The target is a pentapeptide repeat-containing protein from Flavobacterium.

Target sequence: MTDQVIYNFNFTNCLLDYTKFYALKLKQIQFTGCSLVAADFMQTDLTEALFDNCDLRRTVFIQTNLTKADFTTSFNYAFDPEANKIKKAKFSLEGLPGLLSKYNIIIK

Starting minibinder sequence: MKVKIYRVDFDDIRDVLKEYMDEDELEEVMEYAEKVKEELEDEIEEIYVVVIDDTAFIAFKYKQ

Backbone model:
Amino acid sequence: MTDQVIYNFNFTNCLLDYTKFYALKLKQIQFTGCSLVAADFMQTDLTEALFDNCDLRRTVFIQTNLTKADFTTSFNYAFDPEANKIKKAKFSLEGLPGLLSKYNIIIK
Amino acid sequence: MKVKIYRVDFDDIRDVLKEYMDEDELEEVMEYAEKVKEELEDEIEEIYVVVIDDTAFIAFKYKQ
Repeated sequence: MTDQVIYNFNFTNCLLDYTKFYALKLKQIQFTGCSLVAADFMQTDLTEALFDNCDLRRTVFIQTNLTKADFTTSFNYAFDPEANKIKKAKFSLEGLPGLLSKYNIIIK
Repeated sequence: MKVKIYRVDFDDIRDVLKEYMDEDELEEVMEYAEKVKEELEDEIEEIYVVVIDDTAFIAFKYKQ
């Protein structure tokens, strides 16, 4: 077994479905090409996190600090912006409907 | 923030995880890990048990 000190913590090309990140401090973490289906980021500090080309279907963001987090190239995310800190967070135009699901509106 | 990373094989996952979770949680995680083995073993290059501040989880790294 090997212990490591990690300064810039990255996951690349990983299957991380159903992972419980609950309440962790993960500032500036990078996920690239990862599956995070149904992962749980409740109460997680994700300030300046990068979700690059990640599948975020059913990924939980509740009481999550997403300040300056980047979702631009990720997909399938859906969460309540009012339940999170999203100041200066980045989203694609195509991903914006995922932030409106609580309002029960019809988007064509 | 304390981070520990264990590079494991499928057969080692339970022994490492049992140090960090109760039996009910361990069985849920292991049931999922067995499905990953059955469905994706040939696509997995490496397996890591990652521990951040005593929270443990599995990262399955795909082949390139």

All structures and outcomes here are predictions from a model, and none has been checked by experiment.

## Variant 1: Tyr32Pro and Ile52Ala

In the Tyr32Pro/Ile52Ala variant, predicted recognition of the target is far poorer than in the starting design, which serves as the reference. Binder Tyr32, in helix 2, originally rests against target Tyr18, while Ile52, in strand 2, meets target Phe9, Leu24 and Leu26. The variant cannot be placed reliably on the target. Proline may distort the helix and alanine may leave a hydrophobic gap, but their effects cannot be separated.

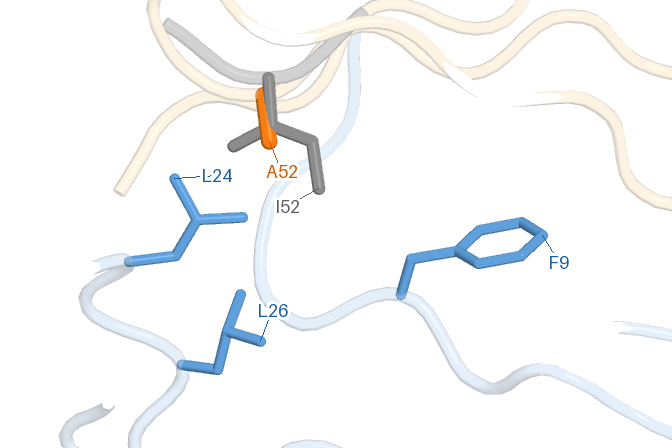
Ile52Ala, with the old side chain in gray, the new one in orange, and target Phe9, Leu24 and Leu26 in blue. The close-ups each come from a single predicted structure, whose polar contacts are dashed; the text counts only contacts that most of the models share.

## Variant 2: Tyr6Ile and Thr55Asp

The Tyr6Ile/Thr55Asp variant's engagement with the target is predicted to fade sharply. In binder strand 1, isoleucine loses the contact that Tyr6 makes with target Met1. In strand 3, Thr55 grazes target Lys20 and Leu24, whereas aspartate grazes only the leucine. Lost packing or a charge beside a nonpolar residue could be responsible, despite a new contact between binder Ile5 and target Phe9.

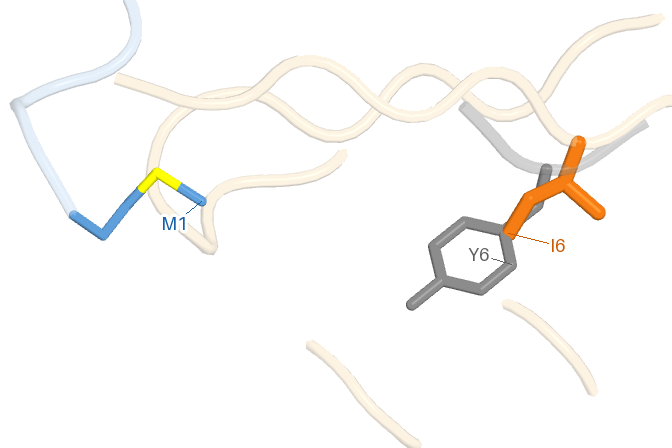
Tyr6Ile with target Met1.

## Variant 3: Tyr62Asp

Assessed for binding, the Tyr62Asp variant is predicted to hold the target far less strongly than the reference. Binder Tyr62, in strand 3, hydrogen-bonds through its backbone to target Asn13 and lies against Asn13, Cys14 and Leu15. With aspartate, no dependable binding arrangement emerges. A short, charged side chain probably suits this partly nonpolar patch poorly.

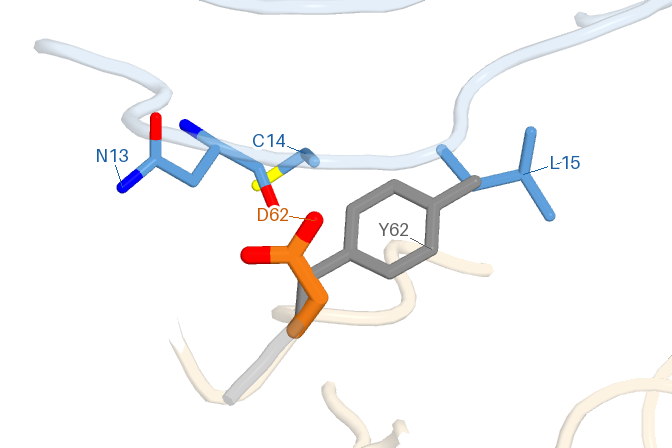
Tyr62Asp with target Asn13, Cys14 and Leu15.

## Variant 4: Lys61Tyr

Note: Lys61Tyr is expected to weaken the complex greatly. Binder Lys61, in strand 3, hydrogen-bonds to the backbone of target Thr12 and leans on Cys14. Tyrosine trades these interactions for packing against target Asn13, while binder Ile5 picks up target Phe9. The lost hydrogen bond is a plausible cause, since a rigid ring may not reach where flexible lysine does.

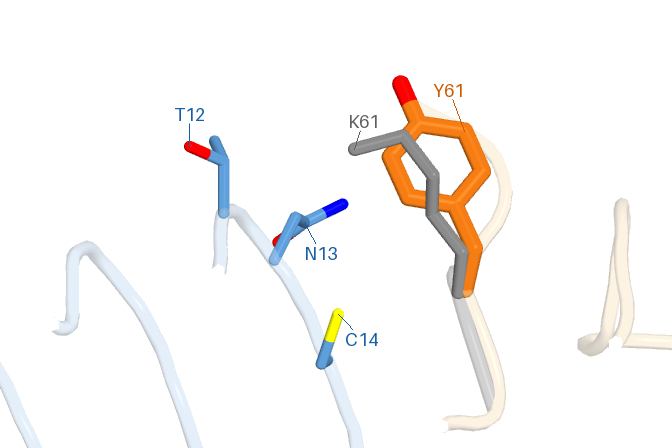
Lys61Tyr with target Thr12, Asn13 and Cys14.

## Variant 5: Glu25Val and Tyr32Ala

What the Glu25Val/Tyr32Ala variant does to predicted binding is reduce it severely. Both mutations lie in binder helix 2, where Glu25 brushes target Lys20 and Tyr32 meets target Tyr18. The variant's placement is uncertain. Losing the aromatic contact would fit both this result and variant 1, but neither changes Tyr32 alone.

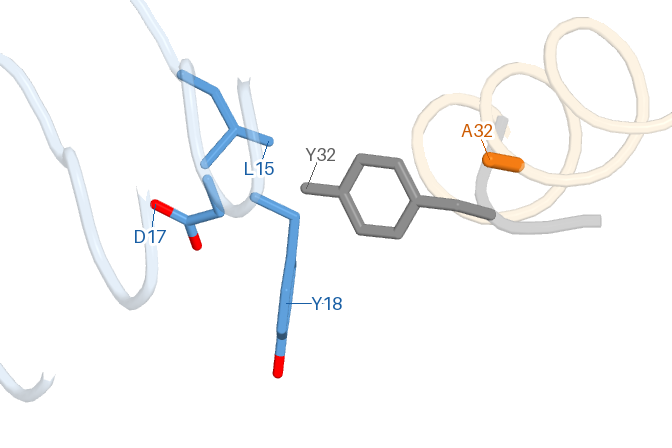
Tyr32Ala with target Leu15, Asp17 and Tyr18.

## Variant 6: Phe60Tyr

In the Phe60Tyr variant, predicted recognition of the target is greatly improved over the reference. Either residue, in binder strand 3, pairs its backbone with that of target Leu15 and sits against the same leucine. Tyrosine keeps the ring and adds a hydroxyl, but no new interaction appears, so the contacts do not explain the gain. This variant becomes the reference, and Phe60Tyr is carried forward.

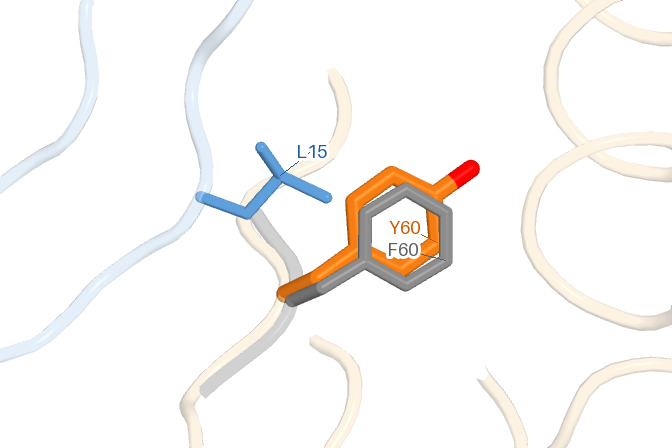
Phe60Tyr with target Leu15.

## Variant 7: Ala59Arg

The Ala59Arg variant's modelled engagement with the target falls steeply. The methyl group of binder Ala59, in strand 3, sits against target Phe11, and with arginine the model finds no convincing complex. A long, charged side chain probably cannot fit beside that ring, which binder Val50 and Phe57 also contact.

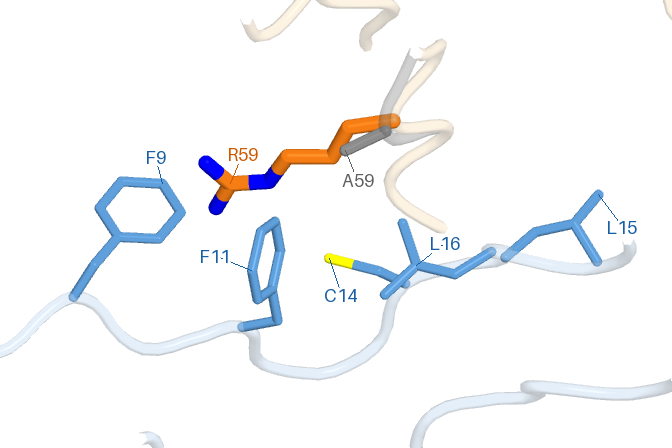
Ala59Arg with target Phe9, Phe11, Cys14, Leu15 and Leu16.

## Variant 8: Tyr62Phe

The Tyr62Phe variant is computed to bind about as strongly as the reference. Phenylalanine preserves the backbone hydrogen bonds to target Asn13 and the packing along Asn13, Cys14 and Leu15. Elsewhere, binder Ile5 gains contact with target Ile6. The hydroxyl at position 62 appears dispensable, but removing it brings no clear benefit, so the reference keeps tyrosine.

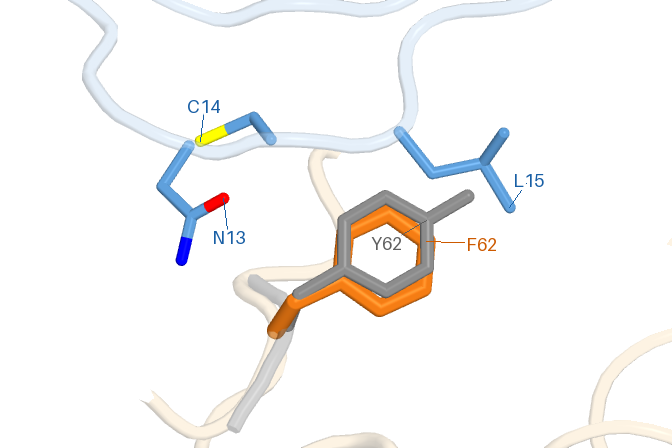
Tyr62Phe with target Asn13, Cys14 and Leu15.

## Variant 9: Val50Leu

Note: Val50Leu is expected to weaken the complex substantially. In binder strand 2, leucine contacts target Phe11 as valine does, but binder Phe57 loses its contact with target Leu16. The longer, differently branched side chain may disturb its neighbors, which suggests that shape matters here as well as hydrophobicity.

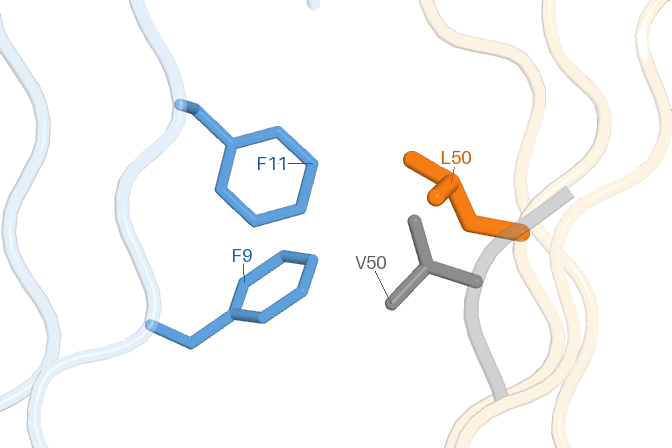
Val50Leu with target Phe9 and Phe11.

## Variant 10: Arg7Gln and Ile58Trp

What the Arg7Gln/Ile58Trp variant does to computed binding is cut it drastically. Binder Arg7, in strand 1, has no lasting target contact, and Ile58, in strand 3, only skims target Leu15, Leu16 and Thr19. The variant has no trustworthy bound structure. Bulky tryptophan may disrupt the binder's fold or its fit, although a contribution from Arg7Gln cannot be excluded.

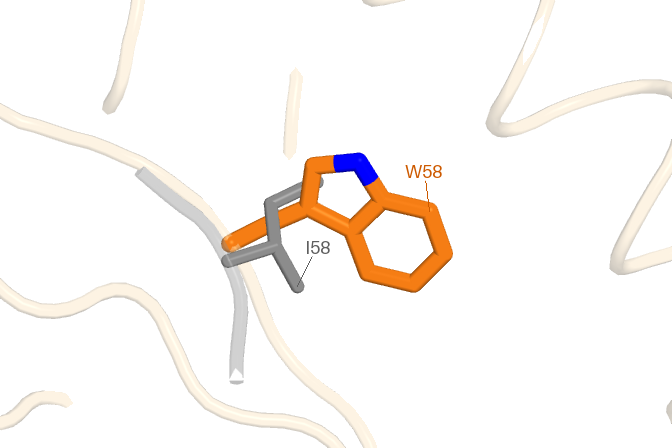
Ile58Trp, with no target residue near enough to be drawn.

## Variant 11: Val3Ile

In the Val3Ile variant, predicted recognition is about equal to that of the reference. In binder strand 1, isoleucine keeps valine's contact with target Phe9, reaches target Ile6 and forms a backbone hydrogen bond with target Gln4. Binder Tyr6 also settles against target Met1. The added contacts bring no clear advantage, and Val3 stays.

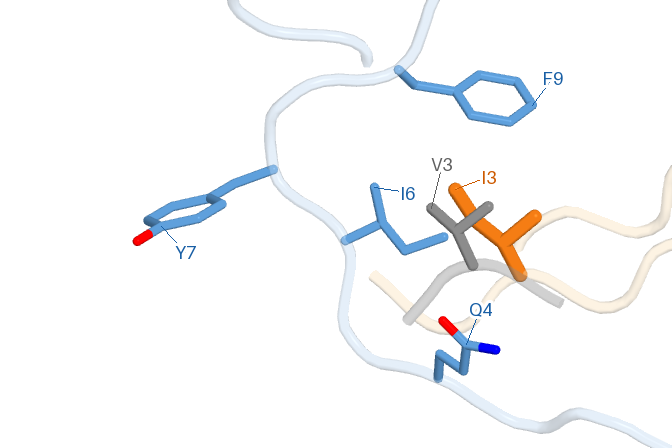
Val3Ile with target Gln4, Ile6, Tyr7 and Phe9.

## Variant 12: Lys2Trp

The Lys2Trp variant's engagement with the target is predicted to remain steady. Binder Lys2, in a loop, makes no persistent contact, whereas tryptophan lies against target Val5. Binder Thr55 also gains packing with target Leu24. These contacts may be too peripheral to matter, and the mutation is not kept.

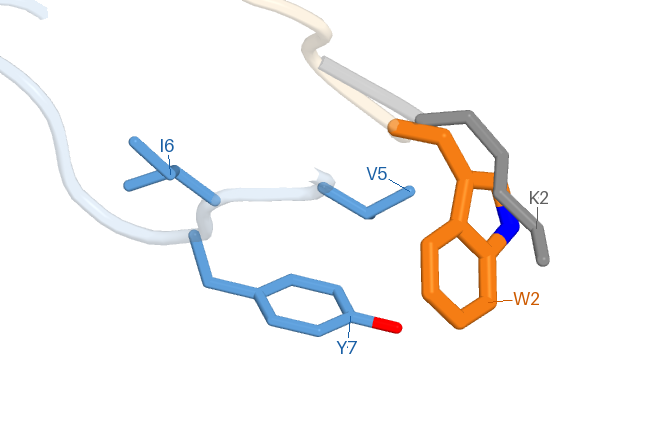
Lys2Trp with target Val5, Ile6 and Tyr7.

## Variant 13: Tyr60Lys

Assessed against the reference, the Tyr60Lys variant is predicted to bind far less strongly. Binder Tyr60 supplies backbone pairing and packing with target Leu15, and lysine leaves the binder without a well-defined position. Lysine could in principle make the same backbone bond, so the likelier cause is the missing ring or the added charge.

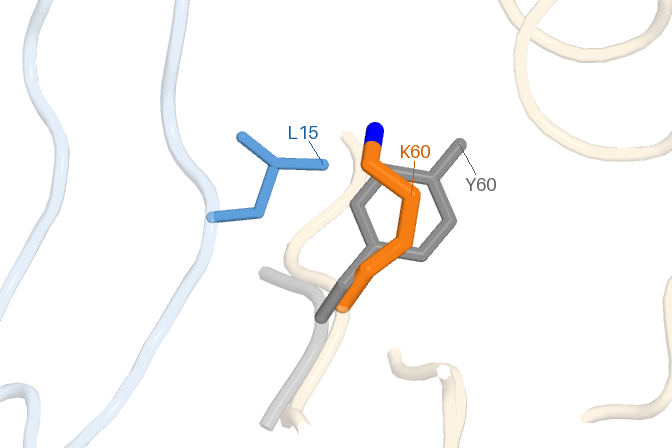
Tyr60Lys with target Leu15.

## Variant 14: Glu28Asp

Note: Glu28Asp is expected to leave the strength of the complex essentially unchanged. Binder Glu28, in helix 2, forms a salt bridge with target Lys20. The shorter aspartate retains the charge but holds no stable contact, which suggests that the bridge contributes little. The reference keeps Glu28.

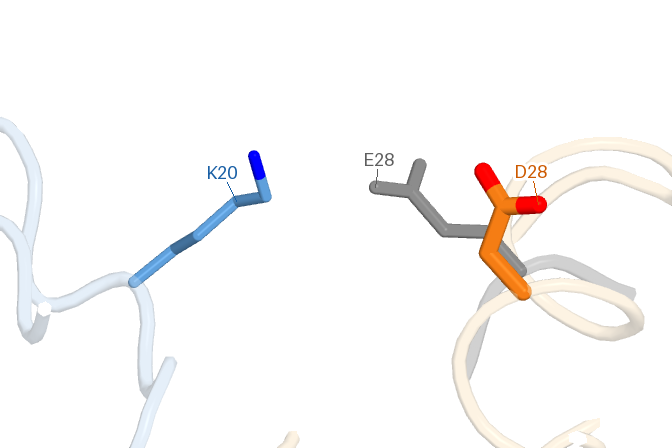
Glu28Asp with target Lys20.

## Variant 15: Leu40Met

What the Leu40Met variant does to predicted binding is essentially nothing. Binder Leu40, in helix 2, only just reaches target Leu15, while flexible methionine makes fuller contact with it. Either nonpolar side chain seems adequate here, and Leu40 remains.

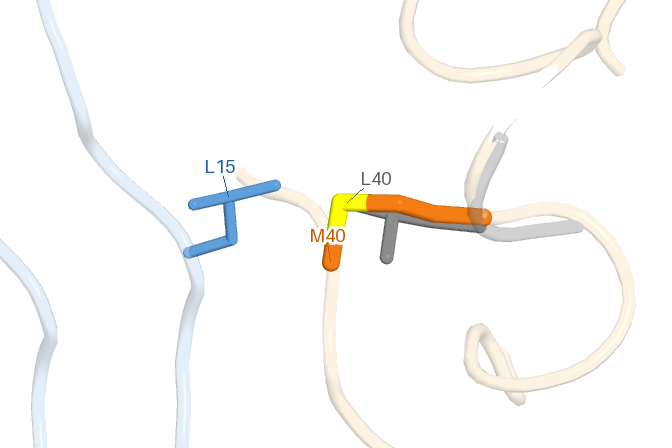
Leu40Met with target Leu15.

## Variant 16: Ile5Phe and Tyr62Leu

In the Ile5Phe/Tyr62Leu variant, modelled recognition roughly matches the reference. Binder Ile5, in strand 1, has no consistent contact in the reference, and phenylalanine only brushes target Thr2, Ile6 and Phe11. Binder Leu62 keeps the backbone hydrogen bonds to target Asn13 but loses the ring's packing. Meanwhile, binder Tyr6 and Lys61 gain packing with target Met1 and Thr12, respectively. A ring at position 62 may be optional, though the other changes could mask its loss. Neither mutation is kept.

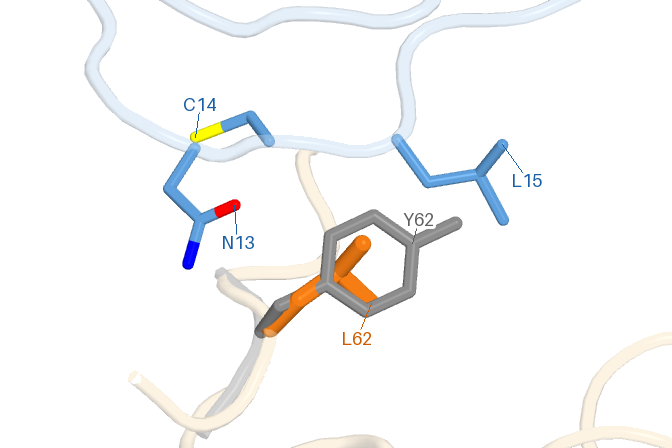
Tyr62Leu with target Asn13, Cys14 and Leu15.

## Variant 17: Met1Pro and Arg7Glu

The Met1Pro/Arg7Glu variant's engagement with the target is predicted to intensify. Binder Met1, in the terminal loop, lightly touches target Lys25 and Leu26, whereas proline makes a backbone hydrogen bond with target Ile6. Binder position 7 has no steady contact before or after. Proline may steady the terminus for backbone pairing, but the charge reversal could also act at a distance, so neither earns the credit alone. Both are carried into the new reference.

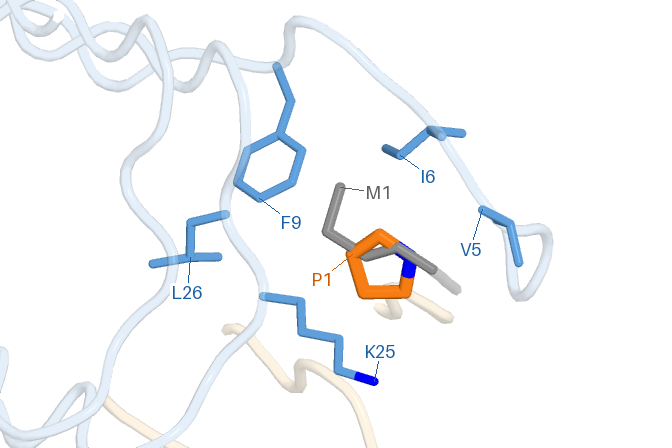
Met1Pro with target Val5, Ile6, Phe9, Lys25 and Leu26.

## Variant 18: Ile47Val

The Ile47Val variant is predicted to bind about as strongly as the reference. Neither side chain, in binder strand 2, keeps in contact with the target, which probably explains why trimming one carbon matters so little. Ile47 is retained.

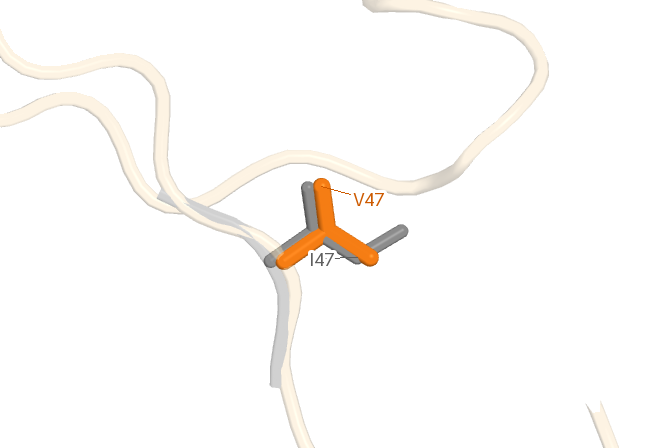
Ile47Val, with no target residue close enough to be shown.

## Variant 19: Phe57Leu and Tyr62Phe

Note: Phe57Leu with Tyr62Phe is expected to leave the complex about as stable as before. In binder strand 3, Phe57 nestles among target Phe11, Leu16, Thr19 and Phe21, and leucine retains all but Leu16. Binder Phe62 preserves tyrosine's contacts, as in variant 8. Losing the target Leu16 contact is tolerated here, so that loss alone probably does not explain variant 9. Neither mutation is adopted.

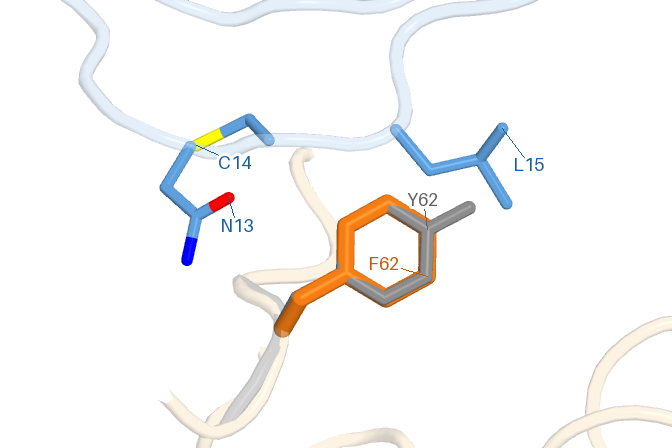
Tyr62Phe beside target Asn13, Cys14 and Leu15.

## Final design

The best design overall is variant 17, which carries Met1Pro, Arg7Glu and Phe60Tyr. It is predicted to bind far better than the starting design, and its interface is modelled with confidence.

Final sequence: PKVKIYEVDFDDIRDVLKEYMDEDELEEVMEYAEKVKEELEDEIEEIYVVVIDDTAFIAYKYKQ

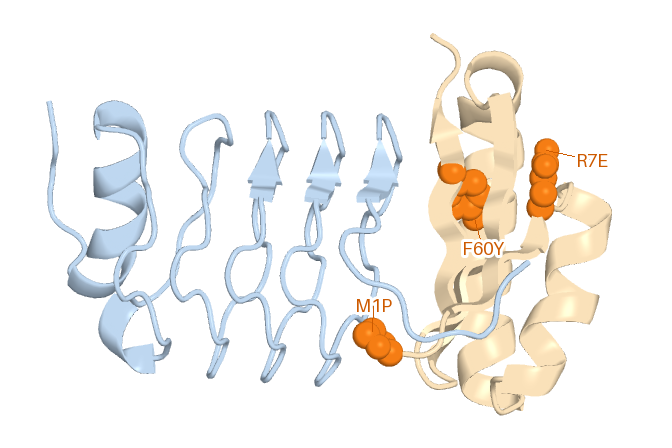
The whole final complex, with the target in pale blue, the binder in pale orange and the side chains that differ from the start as orange spheres.

## What this target wants from a binder

The predictions favor a binder strand that hydrogen-bonds along target Thr12 to Leu15. On that strand, position 60 does best with tyrosine, well ahead of phenylalanine or lysine. Position 61 favors lysine, which reaches the target backbone, over tyrosine. Position 62 accepts tyrosine or phenylalanine, and leucine at least alongside Ile5Phe, but fares badly with aspartate.

They also favor closely fitted nonpolar side chains around target Phe11: small alanine at binder position 59, valine at 50, and phenylalanine at 57, where leucine also appears acceptable. Binder Ile52 covers target Phe9, Leu24 and Leu26, and binder Tyr32 meets target Tyr18. These and binder Tyr6 seem worth preserving, although the evidence comes only from paired mutations. Binder Pro1, whose backbone bonds to target Ile6, is favored together with Glu7.

The predictions argue against a charged residue at binder position 59, 60 or 62, extra bulk at 50 or 59, and probably tryptophan at 58. Added contacts at positions 2, 3 and 40 offer little, as does the salt bridge at 28, so the fit of the central strand and its hydrophobic neighbors deserves attention first.